Interviewer: The target is a DUF551 domain-containing protein from Enterobacterales, possibly a single domain of it: MDKLRADFEDAWVADNSSTPEEAYIRREALKKIWHINENGEGSYFDSFVMWAWKWWQASRASIVVELPEPHAHLIWIQAGHAPDDYWDDMEISRSEEDKCCDGSDRYEAYAKWQVEELFRSIGLSIKGE

The starting design is a 63-residue minibinder: NRLKELLEQLPKLIIMLARLMAKMEDDDDDDGDDLDDFIRTNAESAYNFLSKQYARLAAAKKR

Predicted starting complex, target first:
Amino acid sequence: MDKLRADFEDAWVADNSSTPEEAYIRREALKKIWHINENGEGSYFDSFVMWAWKWWQASRASIVVELPEPHAHLIWIQAGHAPDDYWDDMEISRSEEDKCCDGSDRYEAYAKWQVEELFRSIGLSIKGE
Amino acid sequence: NRLKELLEQLPKLIIMLARLMAKMEDDDDDDGDDLDDFIRTNAESAYNFLSKQYARLAAAKKR
Repeated sequence: MDKLRADFEDAWVADNSSTPEEAYIRREALKKIWHINENGEGSYFDSFVMWAWKWWQASRASIVVELPEPHAHLIWIQAGHAPDDYWDDMEISRSEEDKCCDGSDRYEAYAKWQVEELFRSIGLSIKGE
Repeated sequence: NRLKELLEQLPKLIIMLARLMAKMEDDDDDDGDDLDDFIRTNAESAYNFLSKQYARLAAAKKR
């Protein structure tokens, strides 16, 4: 069972069940009406469940996030004195031309609040807020 | 954006379900058909599920 279907069935059962016994019955009912047509497309043999399923698919397919500008850029630097006292450290990059000590490109860094705002902008709640 | 469009579409779907459930009650001859009970139950469940999803999305957007 793919993740999209599993998440839908979990949400459907959670919203419509008051007891574990009800949840089991409803989950089994969804399994019985699931089918895959000759094109490989899955759906449910009930119009109302099918409508909810189609909305679920459309809502998840339409989620588009726009990343904010990075809060900072980071690079790995050689912090010790080779060969006797060598280790890597992280520093804030001050130039687009900066490279990590191994020659790789700078890392884009985001603050926690930027990530939280991004999730809220698409209508998702953050567990534990 | 696409999430805003889905939030606008969801109330229309909920209203359509409510109208269908009301129409089924008006056409019901009260003969106790198990098929009619099954269809009515799934319509109520879909209405409940979508209404809760709408409330969650609306609340998350305002935060």

How does it sit on the target?

Designer: Mainly through its first and third helices. The first lays leucines and a methionine along target F48, W51, W55 and S59. The third sets F49 among target F8, A11, W12, D15, A52 and W56, while its polar side chains reach target D15, N16, R26 and D46. These structures, and every effect on binding, are computed predictions rather than laboratory measurements.

Interviewer: The first mutant is I39S+S45M+Q53L. What happens?

Designer: It is predicted to bind more tightly and becomes the best design so far. Binder M45 gives up serine's hydrogen bond to target R26 but lies against target W12, N16 and R26. L53 trades a hydrogen bond to target D15 for packing against target W56 and S59, while S39 only grazes target F48. The added nonpolar contact probably helps, though no single replacement can take the credit.

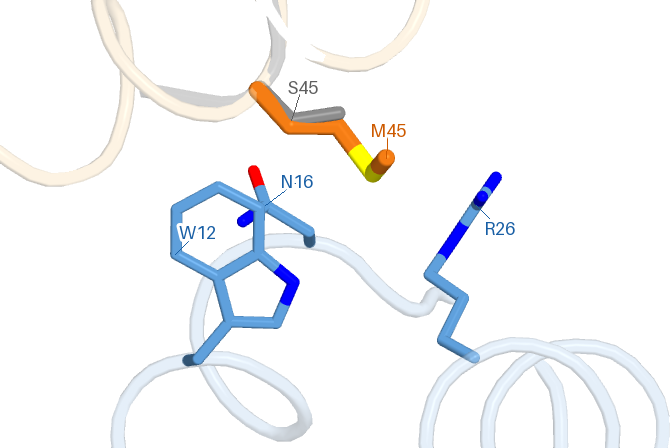
S45M beside target W12, N16 and R26, with the old side chain gray, the new one orange and target residues blue. Here and below, any dashes link polar atoms that lie close in one sampled model; only those that persist from model to model count as bonds in the text.

Interviewer: What does R56E+A60V do to that design?

Designer: Predicted affinity is about the same, so neither replacement is kept. Binder position 56 loses its salt bridge to target D15, and V60 picks up target L124. The two effects may cancel, or both may be small.

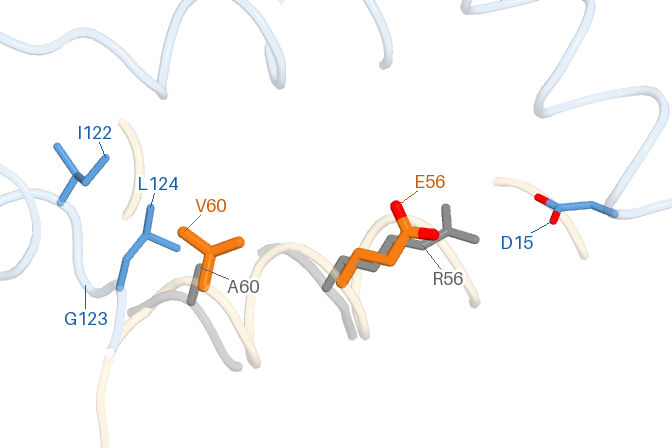
A60V and R56E with target D15, I122, G123 and L124.

Interviewer: And M45Q on its own?

Designer: It is a poorer predicted binder. Glutamine still touches target W12 and N16, even hydrogen bonding to the tryptophan, but loses target R26. Binder N48 and K52 also lose their hydrogen bonds to the backbone of target D15. Since the two side chains are similar in length, methionine's nonpolar character seems to suit this surface better.

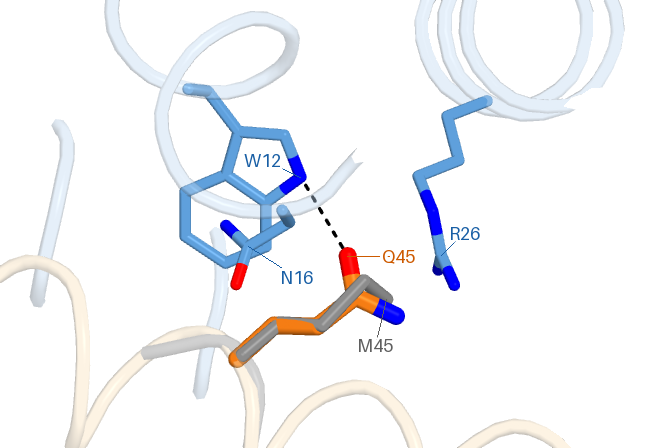
M45Q with target W12, N16 and R26.

Interviewer: How does S39A+F49M+L53V fare?

Designer: Predicted affinity is far lower. The binder cannot be placed reliably, so its new contacts are unknown. F49 normally fills a pocket lined by target F8, W12 and W56, with L53 next to it. Removing the ring and shortening its neighbor plausibly leaves that region underfilled.

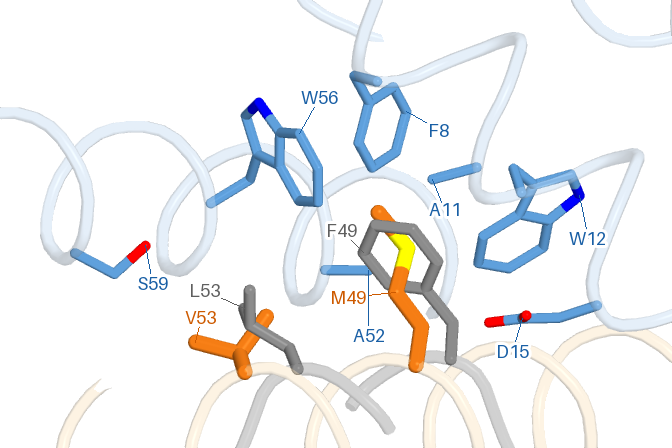
F49M and L53V with target F8, A11, W12, D15, A52, W56 and S59.

Interviewer: What about N42R+A46I+R56V?

Designer: This mutant is predicted to bind much more weakly, and its position on the target is uncertain. In the best design so far, N42 hydrogen bonds to target D46, A46 fits against target W12 and F48, and R56 pairs with target D15. Valine cannot make that salt bridge, and the two larger replacements may crowd the interface.

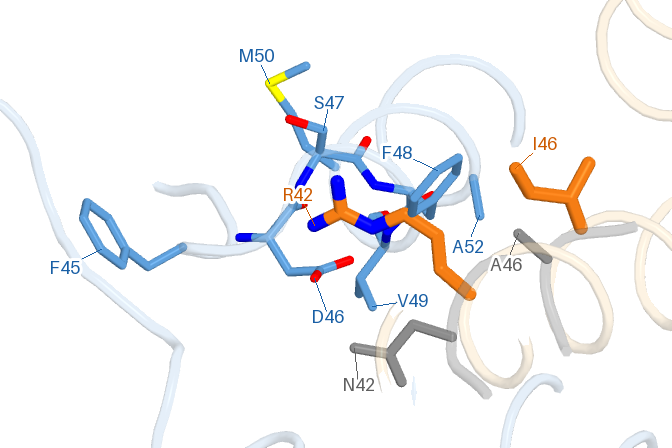
N42R and A46I laid onto the earlier design's pose, with target F45, D46, S47, F48, V49, M50 and A52.

Interviewer: What comes of R2I+L6S+R63L?

Designer: Lower predicted affinity. Binder L6 spans target W55, A58, S59 and S62, a patch that serine scarcely reaches. I2 keeps target S62 and adds target A61, while position 63 stays off the interface. Losing the leucine's packing is the likeliest cause, although contacts farther away, at binder M16 and M45, also slip.

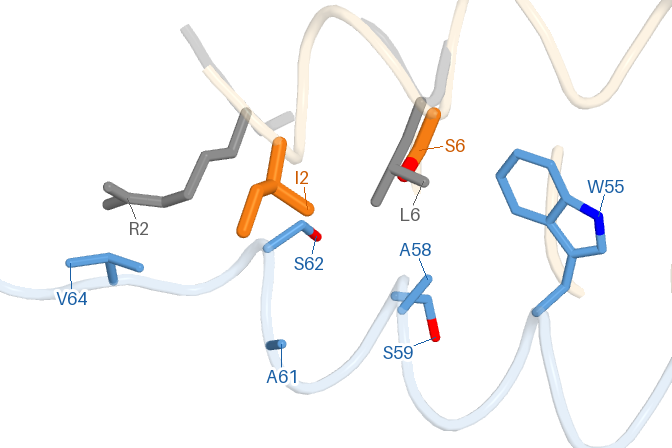
L6S and R2I with target W55, A58, S59, A61, S62 and V64.

Interviewer: And L10A+K52R+K61R?

Designer: It is predicted to bind more weakly, with no dependable structure to inspect. Beforehand, L10 rests on target W55, K52 hydrogen bonds to the backbone of target D15, and K61 has no lasting contact. Alanine may uncover the tryptophan, or arginine may fit poorly at 52 despite keeping the charge.

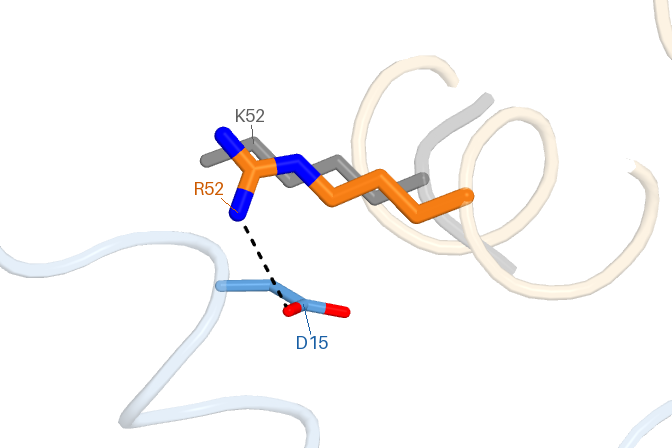
K52R with target D15.

Interviewer: What does A60R do alone?

Designer: It gives a better predicted binder and is carried forward. Alanine skims target I122 and G123, whereas arginine brushes target S59, S62 and I63, and binder L53 gains contact with target W55. The improvement belongs to this replacement, but such light contacts do not fully explain it.

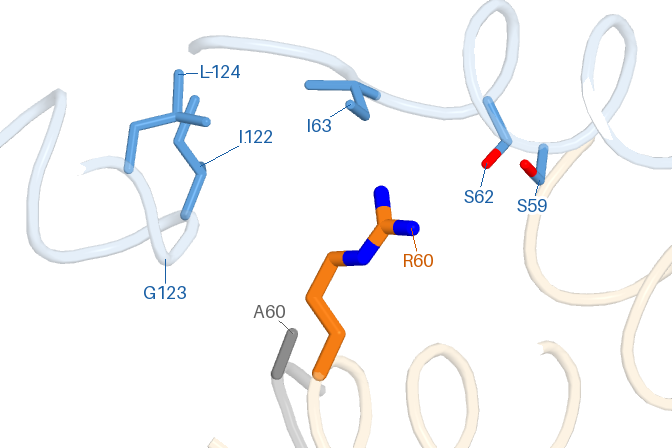
A60R with target S59, S62, I63, I122, G123 and L124.

Interviewer: How does Q9E+F38I+L53Q compare with that?

Designer: Its predicted affinity is lower. Binder Q53 keeps only target W55, where leucine also covers target W56 and S59. E9 loses target W55, as do binder L6 and L13, and I38 loses a faint touch on target D46. A polar amide may be a poor substitute for leucine beside two tryptophans, but this mutant cannot separate the replacements.

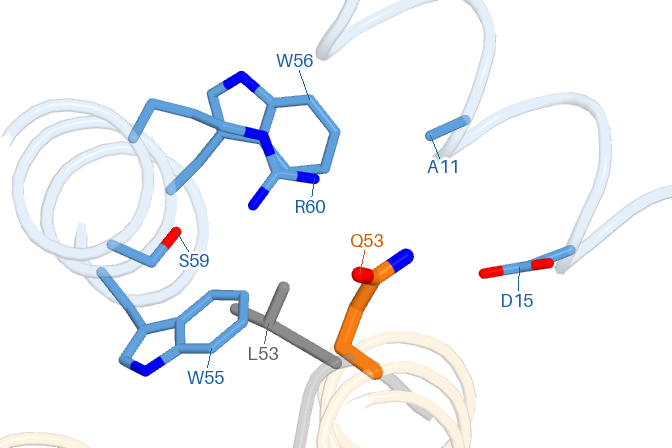
L53Q with target A11, D15, W55, W56, S59 and R60.

Interviewer: What about N1S+L35A?

Designer: Predicted binding is essentially unchanged, and the best design so far stays. Neither binder position holds a contact with the target before or after, which fits the lack of effect.

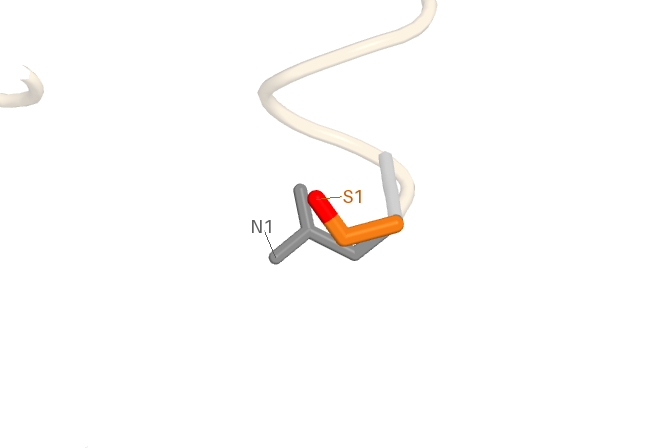
N1S, with no target residue near enough to draw.

Interviewer: And L13F+D26A?

Designer: Predicted affinity is higher, making this the best design so far. Binder L13 touches target W55, while phenylalanine reaches both target W51 and W55, and binder L20 gains contact with target F48. Binder position 26 is off the interface either way. I infer that the larger aromatic side chain drives the gain, although it is not tested alone.

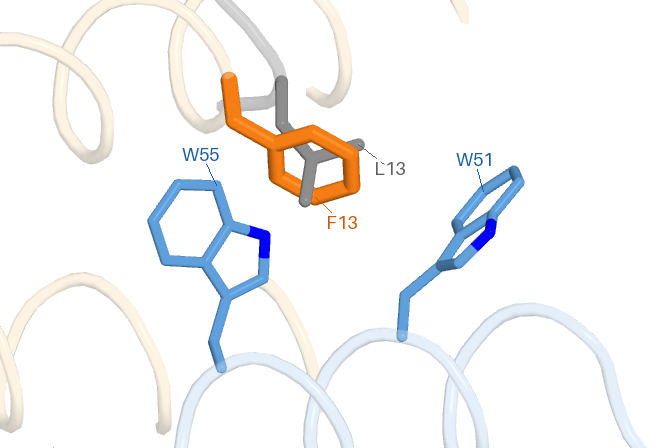
L13F with target W51 and W55.

Interviewer: From there, what does F13L+S39V+M45S do?

Designer: It makes a much poorer predicted binder. Yet L13 still meets target W51 and W55, and V39 gains target F48. S45 keeps target W12 and N16 but swaps packing against target R26 for a hydrogen bond. Undoing two replacements from earlier gains plausibly costs buried surface, though the contacts do not account for so large a drop.

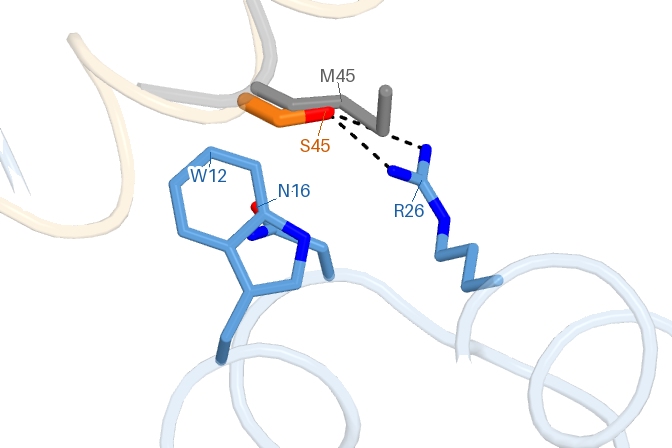
M45S with target W12, N16 and R26.

Interviewer: How about D31G+F38I+R40L?

Designer: It is predicted to bind about as well and is not kept. Binder position 38 loses its packing against target I25, position 40 loses glancing contacts with target N16 and R26, and loop position 31 has none to lose. Those peripheral contacts appear dispensable.

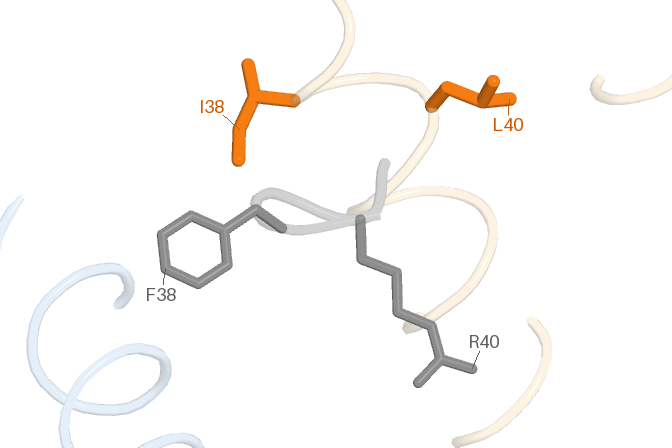
F38I and R40L, with the old binder laid onto the new pose and no target residue near enough to draw.

Interviewer: What is the result for R2E+N42S+L53A?

Designer: Much weaker predicted binding. A53 hardly reaches target W55 and loses target W56 and S59. S42 preserves the hydrogen bond to target D46 but loses target V49, and E2 loosens its hold on target S62. Packing thins at all three binder positions, and I suspect the missing leucine matters most.

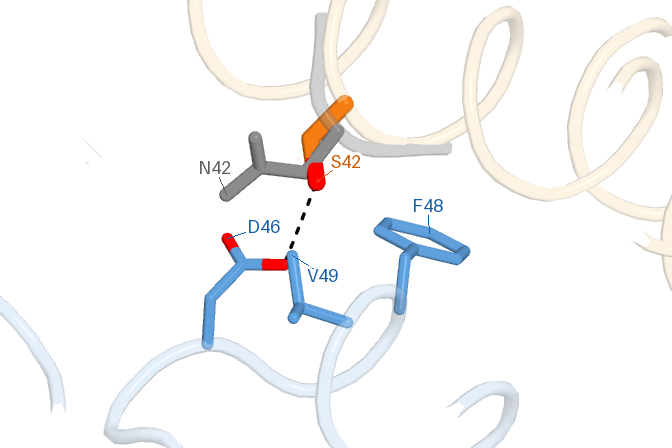
N42S with target D46, F48 and V49.

Interviewer: And L6A+F49R?

Designer: Predicted affinity is far lower, and no trustworthy arrangement emerges. Arginine would put a charge into the largely aromatic pocket around target F8, W12 and W56, and nearby target D15 apparently cannot compensate. A6 would also give up much of leucine's reach to target W55, A58 and S59. Both could contribute.

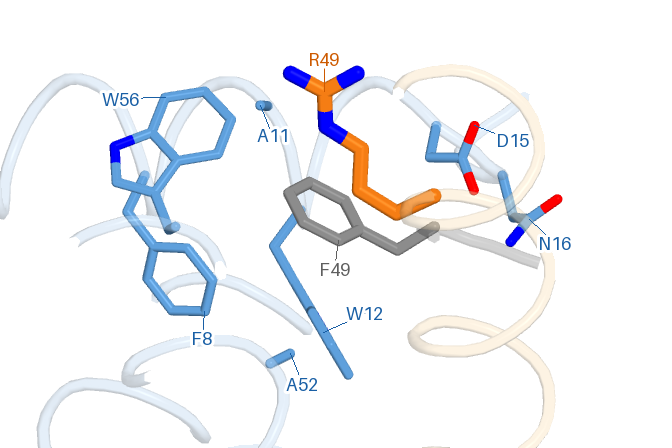
F49R with target F8, A11, W12, D15, N16, A52 and W56.

Interviewer: What happens with R40Y+F49K+K52H?

Designer: It is a far poorer predicted binder, too uncertainly placed to read new contacts. Lysine offers a flexible, charged chain where binder F49 offers a flat ring, and H52 may lose the hydrogen bond to the backbone of target D15. Binder R40 has only faint contacts to begin with. Each mutant lacking F49 drops steeply, though always with other replacements present.

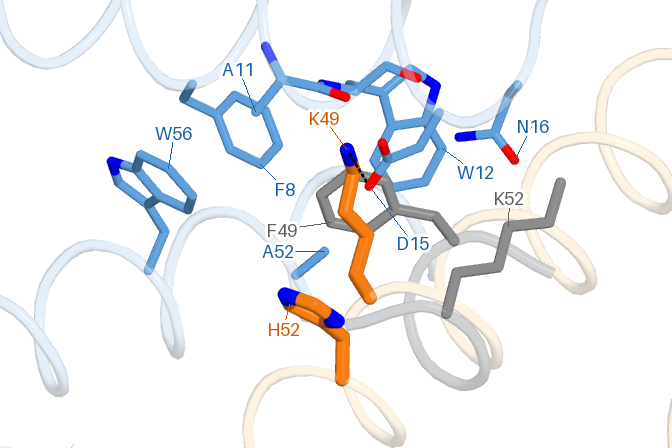
F49K and K52H with target F8, A11, W12, D15, N16, A52 and W56.

Interviewer: How does A43S+L53A+R56Q do?

Designer: It is predicted to bind far more weakly, without a reliable placement. The original side chains provide packing against target F48, cover for target W55, W56 and S59, and the salt bridge to target D15. Since R56E+A60V loses that bridge with little effect, suspicion falls more on shrinking L53 or adding a hydroxyl at 43.

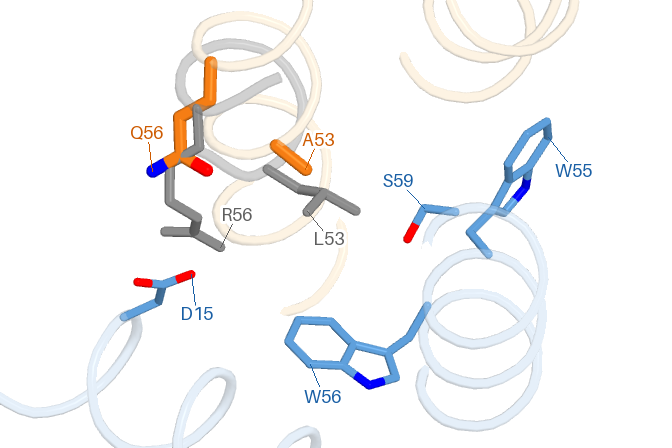
L53A and R56Q with target D15, W55, W56 and S59.

Interviewer: And Q9E by itself?

Designer: Predicted affinity holds about level, so glutamine stays. Either side chain only grazes target W55. Because F38I is also tolerated in another mutant, this points toward L53Q as the trouble in Q9E+F38I+L53Q, although the parent designs differ.

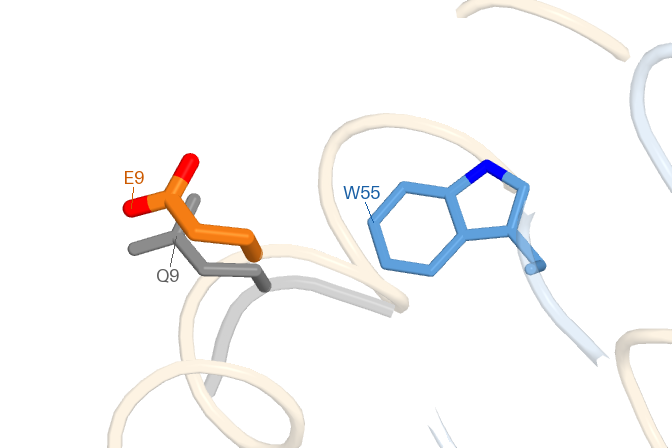
Q9E with target W55.

Interviewer: What does G32A do?

Designer: It leaves predicted binding much the same and is not kept. This binder loop position makes no sustained contact with the target as either glycine or alanine.

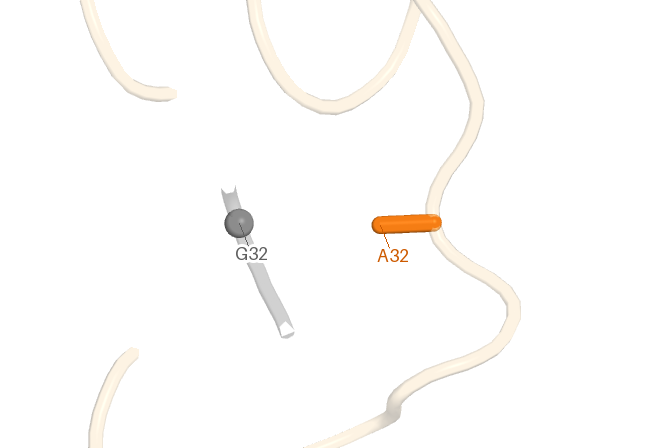
G32A, with the old binder laid onto the new pose and no target residue near enough to draw.

Interviewer: Which design is best overall?

Designer: The one carrying L13F+D26A+I39S+S45M+Q53L+A60R: NRLKELLEQLPKFIIMLARLMAKMEADDDDDGDDLDDFSRTNAEMAYNFLSKLYARLAARKKR

It is predicted to bind far more tightly than the starting design, and its interface is modelled with confidence. In this complex, binder R60 hydrogen bonds to target S62 and rests against target I63.

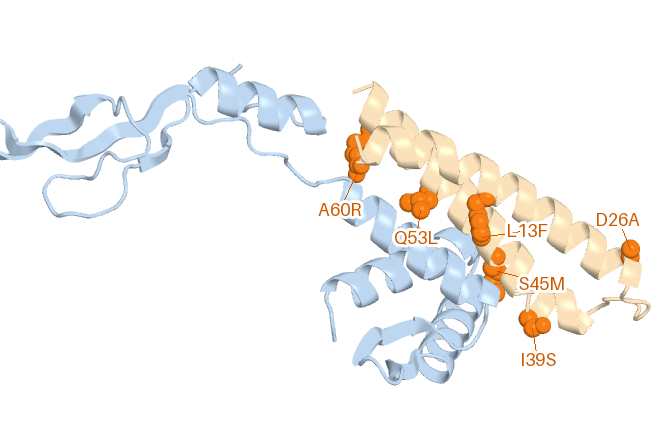
The whole final complex, with the target pale blue, the binder pale orange and side chains that differ from the start as orange spheres.

Interviewer: So what does this target want from a binder?

Designer: The predictions favor nonpolar side chains fitted to its aromatic surface. On the binder's third helix, that means phenylalanine at 49 for the pocket around target F8, W12 and W56, leucine at 53 over target W55 and W56, and methionine at 45 along target W12 and R26. On the first helix, they favor leucines at 6 and 10 and phenylalanine at 13, covering target W55 and reaching target W51.

Around that core, arginine is preferred to alanine at 60. The best design also keeps alanines at 43 and 46 against target F48, and polar N42, N48 and K52 for target D46, N16 and D15. Of these preferences, only those at 45 and 60 rest on single replacements.

The predictions argue against a charge or the loss of the ring at 49, and against shrinking the interface leucines or making them polar. A new hydrogen bond at 45 does not appear to repay lost packing, and replacements confined to positions off the interface make little predicted difference.